Student: How does a binder cover a surface where exposed hydrophobic side chains lie among both acidic and basic ones? That is the problem posed by the RCK C-terminal domain of BT_1229, an uncharacterized transporter from Bacteroides thetaiotaomicron.

The target is: KEDIDWNAIDSELISQRIVVTRPELNGKKLGSLRLRNHYGINISRVYRSGVQLLATPELILQLGDRLTVVGEAAAIQNVEKVLGN

The starting design, a 92-residue helical minibinder, is: GFEEARRGALDLMDEERDLFIAEGIKDAETVNRFRRLKQDFMTEVVDAYNDHEAHPEEISEEALNARVEAIKENFKQSVRALLAEALVAQAQ

Backbone model:
């Protein structure tokens, strides 16, 4: 049983909106990216043309979608690279 | 506003973490499960505020505050369950 320093998990949780800009993501299911599993973040809501959409696994992404992402800052930075910038 | 709620949520997370520290719980599984609970808790707070921002005519400030309080209570209950599990495991 491995010991872990509780203070090592004290990274501040933040929320950030990230725009989908990578062309290969257009038309992909949100769930197919496995962002929660691969990067340890949650997706709250998606904004498309001023309309709030639920971030279900079945949502088909479009270029320009703005994803609200919740997580530690380092994890969010990694997700930014995946989504485009 | 949201920033005050976010800070309040972070403060509650620290208070709840201290329960595990006080009991001497150090196993990686429990730490990782708590980390997940914190992330889910913060996400629910973000959801509540984002929904209010998107639908201010349909969601009152009172309804927003009640939703956030329920989220906090659910988080505390989840922490107590995890703590109980960890204490049982520690005794074995």
């Amino acid at each position: 049983k491995e010991d872990i320093d509780w203070n090592a998990i004290d990274s501040e949780l933040i929320s950030q909106r990230i725009v989908v800009t990578r062309p290969e993501l257009n038309g992909k299911k949100l769930g197919s990216l496995r962002l929660r599993n691969h990067y340890g973040i949650n997706i709250s809501r998606v904004y498309r043309s001023g309309v709030q959409l639920l971030a279900t696994p079945e949502l088909i992404l479009q270029l320009g979608d703005r994803l609200t992402v919740v997580g530690e800052a380092a994890a969010i930075q990694n997700v930014e690279k995946v989504l485009g910038n | 506003g949201f920033e005050e709620a976010r800070r309040g949520a972070l403060d509650l997370m620290d208070e709840e973490r201290d329960l595990f520290i006080a009991e001497g719980i150090k196993d990686a599984e429990t730490v990782n499960r708590f980390r997940r609970l914190k992330q889910d808790f913060m996400t629910e707070v973000v959801d509540a505020y984002n929904d209010h921002e998107a639908h201010p005519e349909e969601i009152s400030e009172e309804a927003l505050n009640a939703r956030v309080e329920a989220i906090k209570e659910n988080f505390k209950q989840s922490v107590r369950a995890l703590l109980a599990e960890a204490l049982v495991a520690q005794a074995q």

Tutor: The structures and binding effects here all come from computer modelling rather than measurement. Each step makes one edit to the parent, meaning the best design so far, and is judged against it.

Student: Explain what F20→S does to binding.

Tutor: It severely impairs predicted binding. In the binder's first helix, F20 rests against the target's W6. With serine there, the model finds no reliable placement for the binder. A small polar side chain probably cannot replace the broad surface that phenylalanine offers a tryptophan.

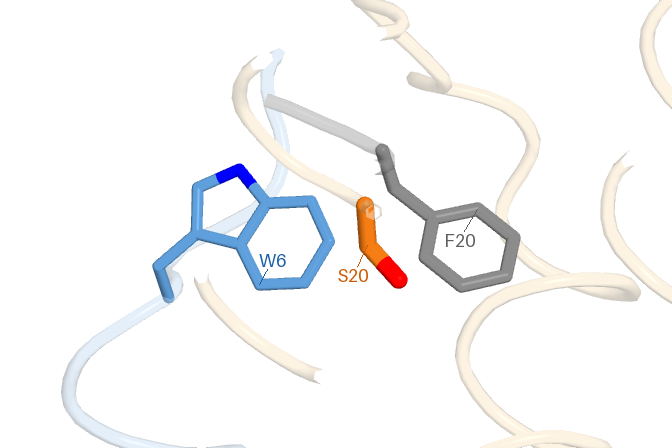
F20→S beside target W6, with the old side chain in gray, the new one in orange and the target in blue. The close-ups each come from a single predicted structure, whose polar contacts are dashed; only those that persist from model to model count as bonds in the text.

Student: Assume A28→I is introduced. Is binding predicted to drop?

Tutor: No, it's predicted to stay about level, so the parent stays. A28 opens the second helix, touching target I4 and sharing a backbone hydrogen bond with target E2. Isoleucine keeps only the I4 contact. Elsewhere, binder K38 gains a salt bridge to target D10 while contacts with target I9 and S15 lapse, so gains and losses may cancel.

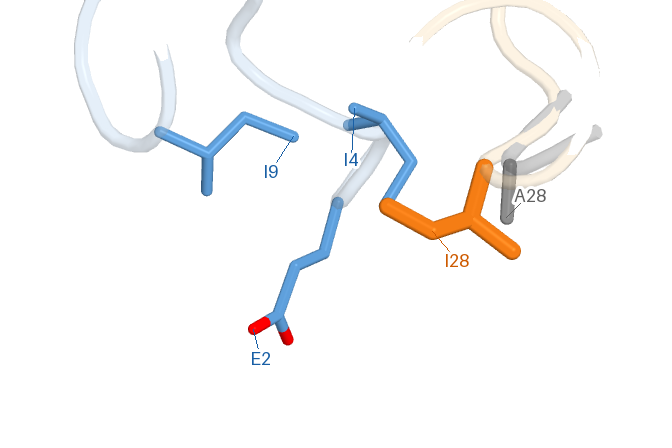
A28→I with target E2, I4 and I9.

Student: So if I introduce Q39→D, does binding go down?

Tutor: Yes, predicted binding drops sharply. From the second helix, Q39 hydrogen-bonds to the backbone of target G40 and V70 and lies against I41. The aspartate variant has no dependable bound arrangement. A likely reason is that it puts a charge against a partly hydrophobic patch, where shedding water is costly.

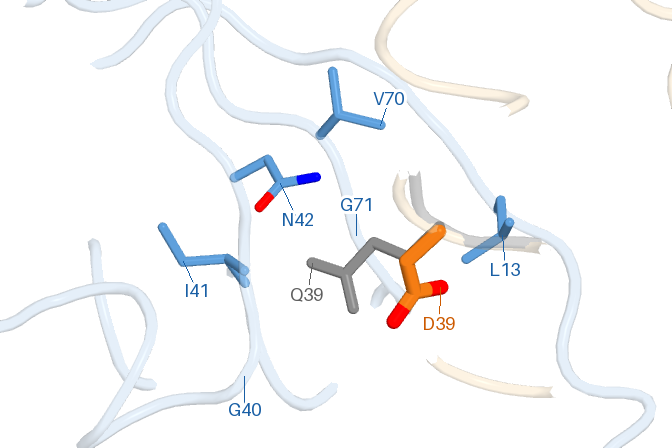
Q39→D laid onto the parent's pose, near target G40, I41, N42 and V70.

Student: What does F34→Y do to binding?

Tutor: It leaves predicted binding essentially unchanged. Either ring at this second-helix position meets target W6, so the added hydroxyl seems tolerated. Binder A28 loses its backbone bond to target E2 at no evident cost.

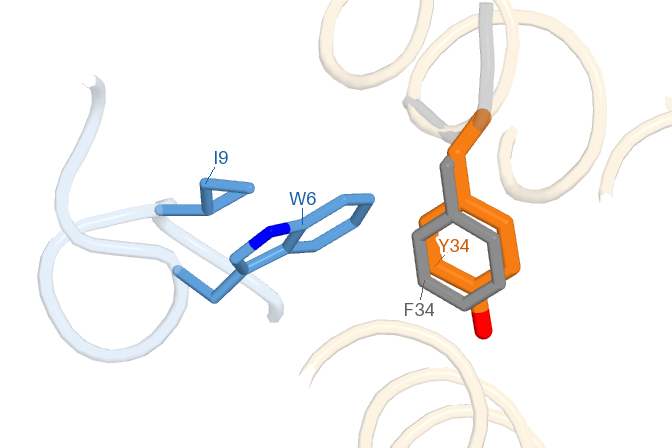
F34→Y with target W6 and I9.

Student: Suppose F34→W goes in instead. Is a drop predicted?

Tutor: No, binding is predicted to stay level, and F34 is retained. The larger ring still leans on target W6. Binder K26 and A28 lose their backbone bonds to the target, perhaps offset by new contacts such as a salt bridge from K26 to target D3.

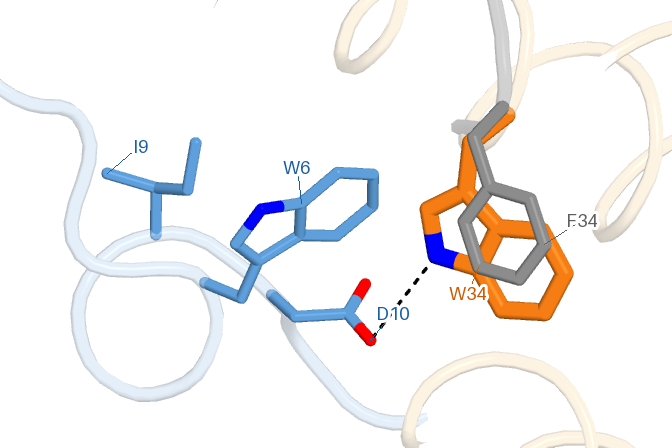
F34→W with target W6, I9 and D10.

Student: And if I introduce A54→L, does binding fall?

Tutor: No, it holds steady in the model. At the end of the second helix, alanine only grazes target Q52, and leucine merely brushes Q52 and Y47. Binder R36 gains a hydrogen bond to target N42, but the added bulk apparently finds little to grip, and the edit is not kept.

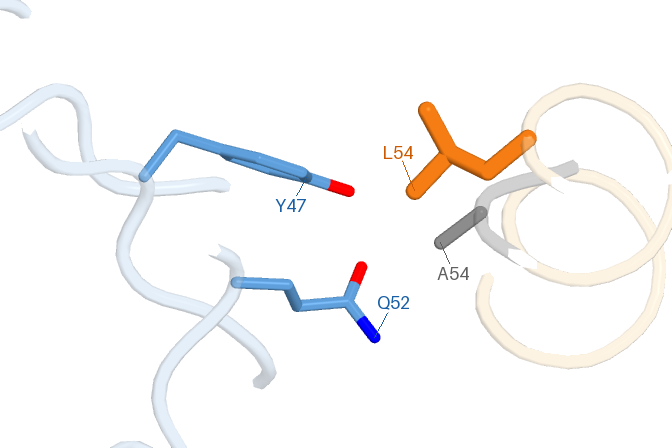
A54→L with target Y47 and Q52.

Student: Explain the effect of D14→V.

Tutor: It impairs predicted binding. D14, in the first helix, has no lasting contact with the target, and valine scarcely reaches target D10. The salt bridge from binder R35 to target E72 disappears, but the local contacts don't explain the result.

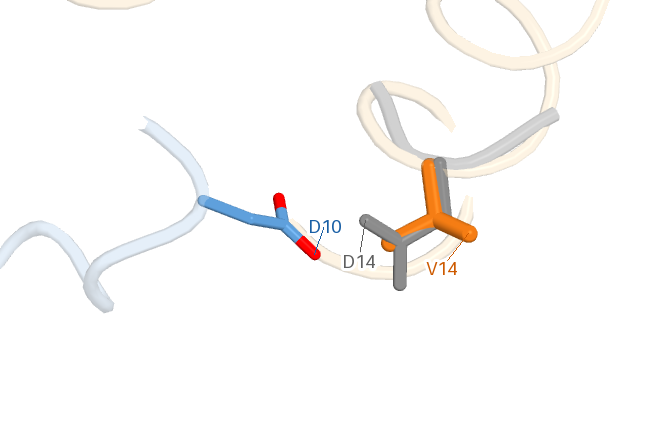
D14→V with target D10.

Student: Assume the binder carries R17→F. Is binding predicted to drop?

Tutor: Yes, it's predicted to drop. Like arginine, phenylalanine reaches target W6 from the first helix. However, binder I21 loses W6, and binder K26 loses its hold on target D3 and I4. The rigid ring may disturb how this stretch of the target settles against the binder.

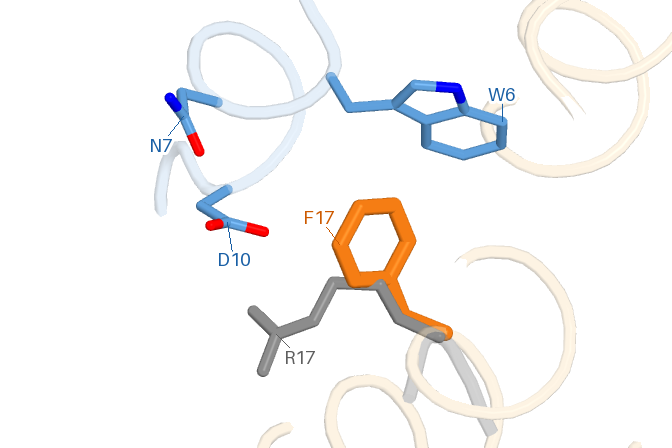
R17→F with target W6, N7 and D10.

Student: So if I introduce T43→Y, does binding go down?

Tutor: Yes, the predicted drop is large. Midway along the second helix, T43 hydrogen-bonds to target N42 and fits against N42 and V70. With tyrosine, the model cannot settle on a complex, which suggests too little room for so large a ring.

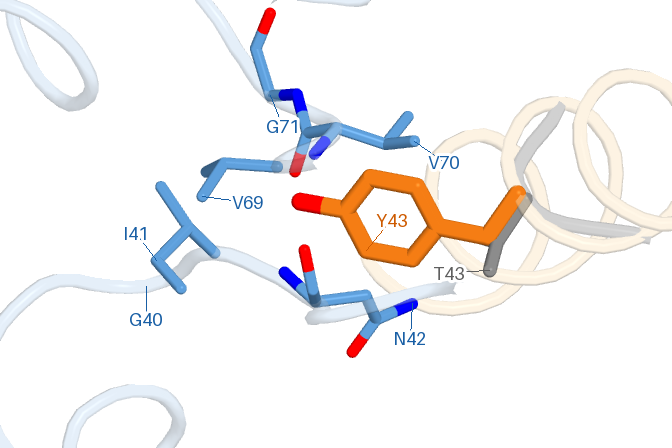
T43→Y laid onto the parent's pose, near target I41, N42 and V70.

Student: Explain what Q39→L does to binding.

Tutor: It enhances predicted binding, and this variant becomes the parent. Leucine gives up glutamine's hydrogen bonds to the target backbone and nestles against I41, N42 and V70. Binder K38 also gains a salt bridge to target D10. Taken with the aspartate result, this suggests the patch prefers hydrophobic cover, accepts a neutral amide and rejects a negative charge.

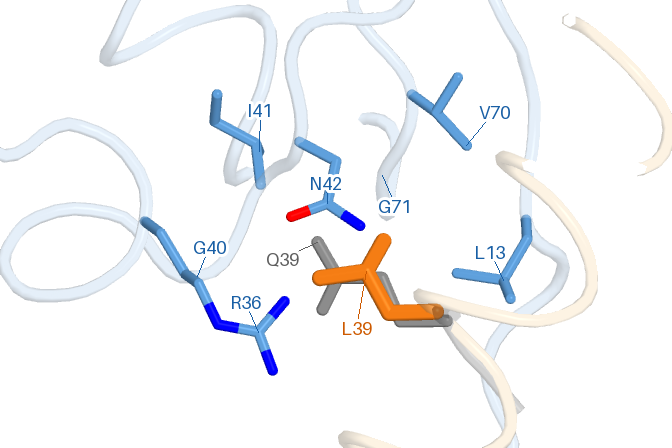
Q39→L with target G40, I41, N42 and V70.

Student: Assume R36→D is introduced in the binder. Is binding predicted to drop?

Tutor: No, it's predicted to rise, so D36 joins L39 in the parent. The binder's arginine, on the second helix, sits against the target's own R36, positive beside positive. Aspartate forms a salt bridge and a backbone hydrogen bond with that residue. Turning repulsion into attraction plausibly outweighs the lost links from binder K38 to target D10 and binder D40 to target N42.

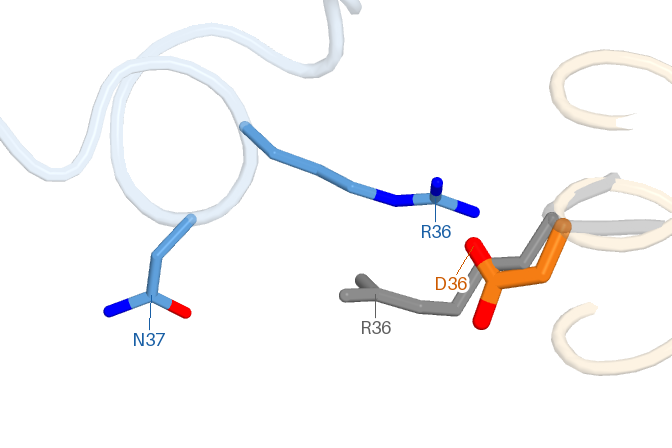
Binder R36→D with target R36 and N37.

Student: If I introduce F34→L, does binding go down?

Tutor: Yes, it drops in the model. Leucine still touches target W6, but binder K26 and A28 lose their contacts with target I4. Since tyrosine and tryptophan are both tolerated here, an aromatic face seems to matter beyond hydrophobicity alone.

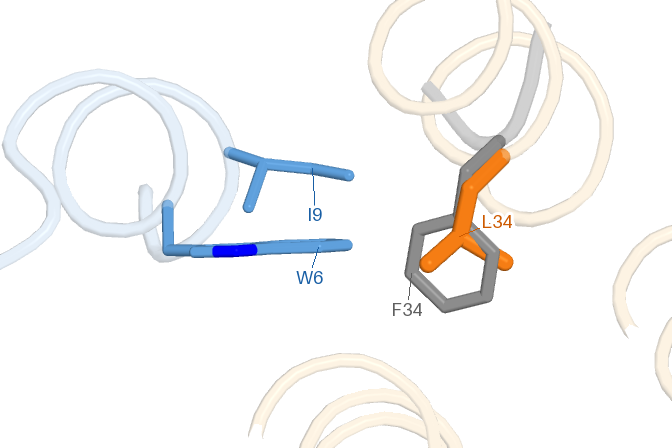
F34→L with target W6 and I9.

Student: What does N50→E do to binding?

Tutor: It strengthens predicted binding and is carried into the parent. Late in the second helix, asparagine only skims the target's strands. The longer glutamate forms a salt bridge with target R17, hydrogen-bonds to Y47 and T68, and lies along R45. Binder A54 and H55 also engage target Q52, though contacts with target D10 and S44 thin out. Both reach and charge probably suit this cluster of arginines and hydroxyl groups.

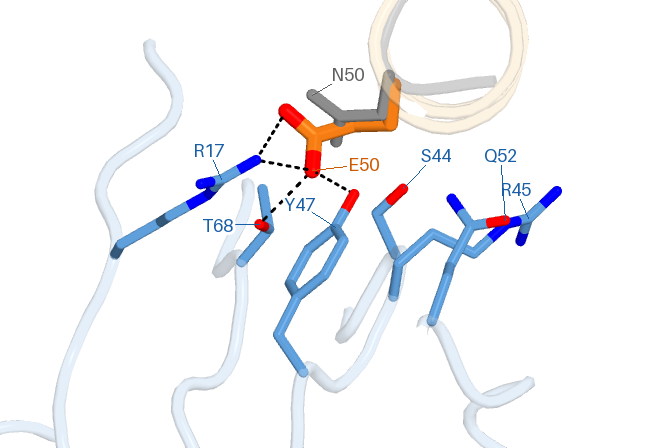
N50→E with target R17, R45, Y47 and T68.

Student: Suppose K26→Q is introduced. Is binding expected to weaken?

Tutor: No, it's expected to stay level. In the loop between the first two helices, glutamine keeps both the contact with target D3 and the backbone hydrogen bond with target I4. Lysine's charge looks dispensable.

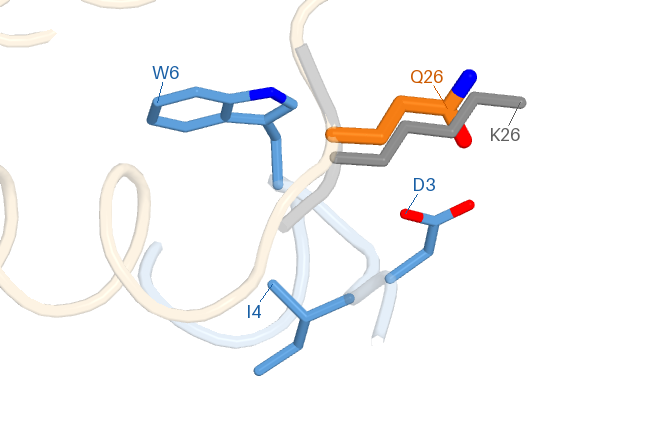
K26→Q with target D3, I4 and W6.

Student: So with K26→S, does binding go down?

Tutor: No, predicted binding holds steady, and the parent keeps K26. Serine loses the contact with target D3 but preserves the bond to I4, which runs between backbones and needs no long side chain.

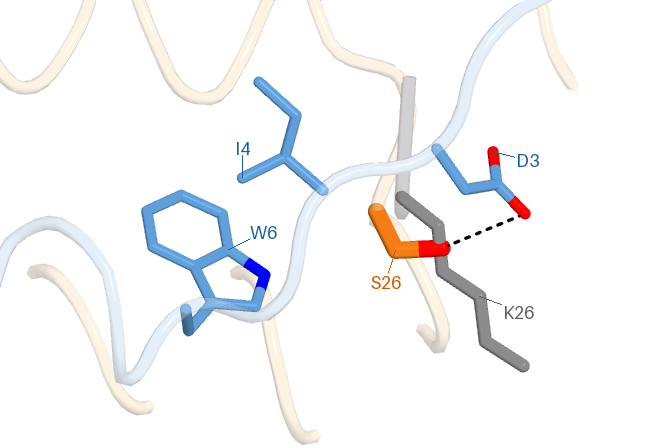
K26→S with target D3, I4 and W6.

Student: Explain what M13→S does to binding.

Tutor: It greatly impairs predicted binding. From the first helix, M13 presses against target L13, whereas serine makes only glancing contact with target A8 and E12. The binder shifts position, and its R6 loses target E12, L13 and I14. New contacts with target I4 and I9 do not compensate. Methionine appears to be a hydrophobic anchor that holds this helix in place.

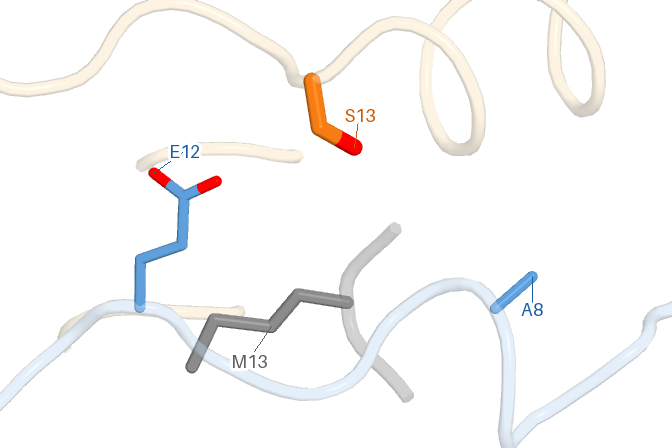
M13→S with the parent laid onto the new pose, near target A8 and E12.

Student: Assume the binder carries R17→M. Is binding predicted to drop?

Tutor: No, it's predicted to stay about level, so the parent stands. Methionine keeps the contact with target W6 while giving up arginine's salt bridge to target D10. Given phenylalanine's poorer showing in an earlier parent, a flexible, unbranched chain may matter more here than charge.

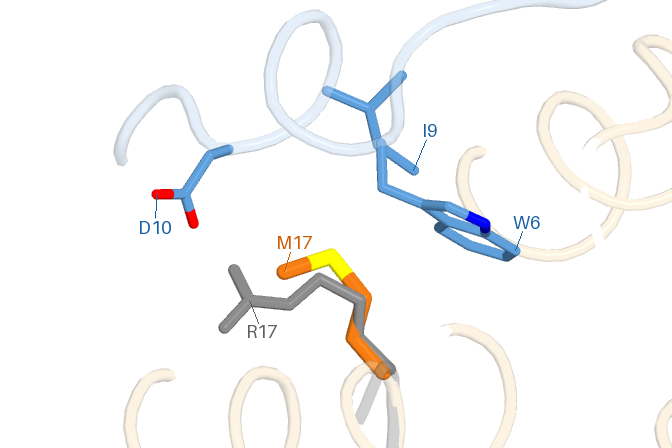
R17→M with target W6, I9 and D10.

Student: Which design comes out best overall?

Tutor: The one combining Q39→L, R36→D and N50→E, all on the second helix. It is predicted to bind far better than the start, and its interface is modelled with confidence.

Its sequence is: GFEEARRGALDLMDEERDLFIAEGIKDAETVNRFRDLKLDFMTEVVDAYEDHEAHPEEISEEALNARVEAIKENFKQSVRALLAEALVAQAQ

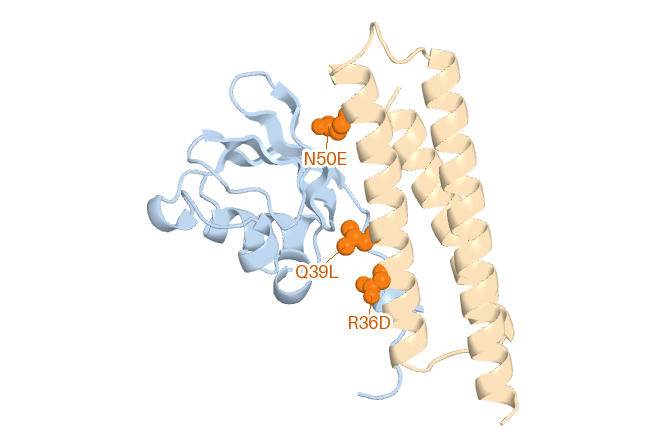
The whole final complex, with the target in pale blue, the binder in pale orange and the side chains of D36, L39 and E50 as orange spheres.

Student: What does this target want from a binder, then?

Tutor: The predictions favor acidic side chains facing the target's arginines: binder D36 opposite target R36, and binder E50 among target R17, R45, Y47 and T68. Binder D40, D47, D51 and E53 form salt bridges too, although no edit tests them. Between these charged areas, they favor hydrophobic leucine at binder position 39, against target I41 and V70, and compact threonine at 43, bonded to target N42.

They also favor binder M13 against target L13, and a nonpolar cradle for target W6 that includes binder F20, an aromatic ring at 34 and a flexible chain at 17. Binder positions 26, 28 and 54 tolerate the substitutions considered.

The predictions argue against shrinking binder M13 or F20 to serine, placing aspartate at 39, or putting a bulky ring at 17 or 43. They also disfavor leucine at 34, valine at 14 and an arginine at 36 facing the target's own.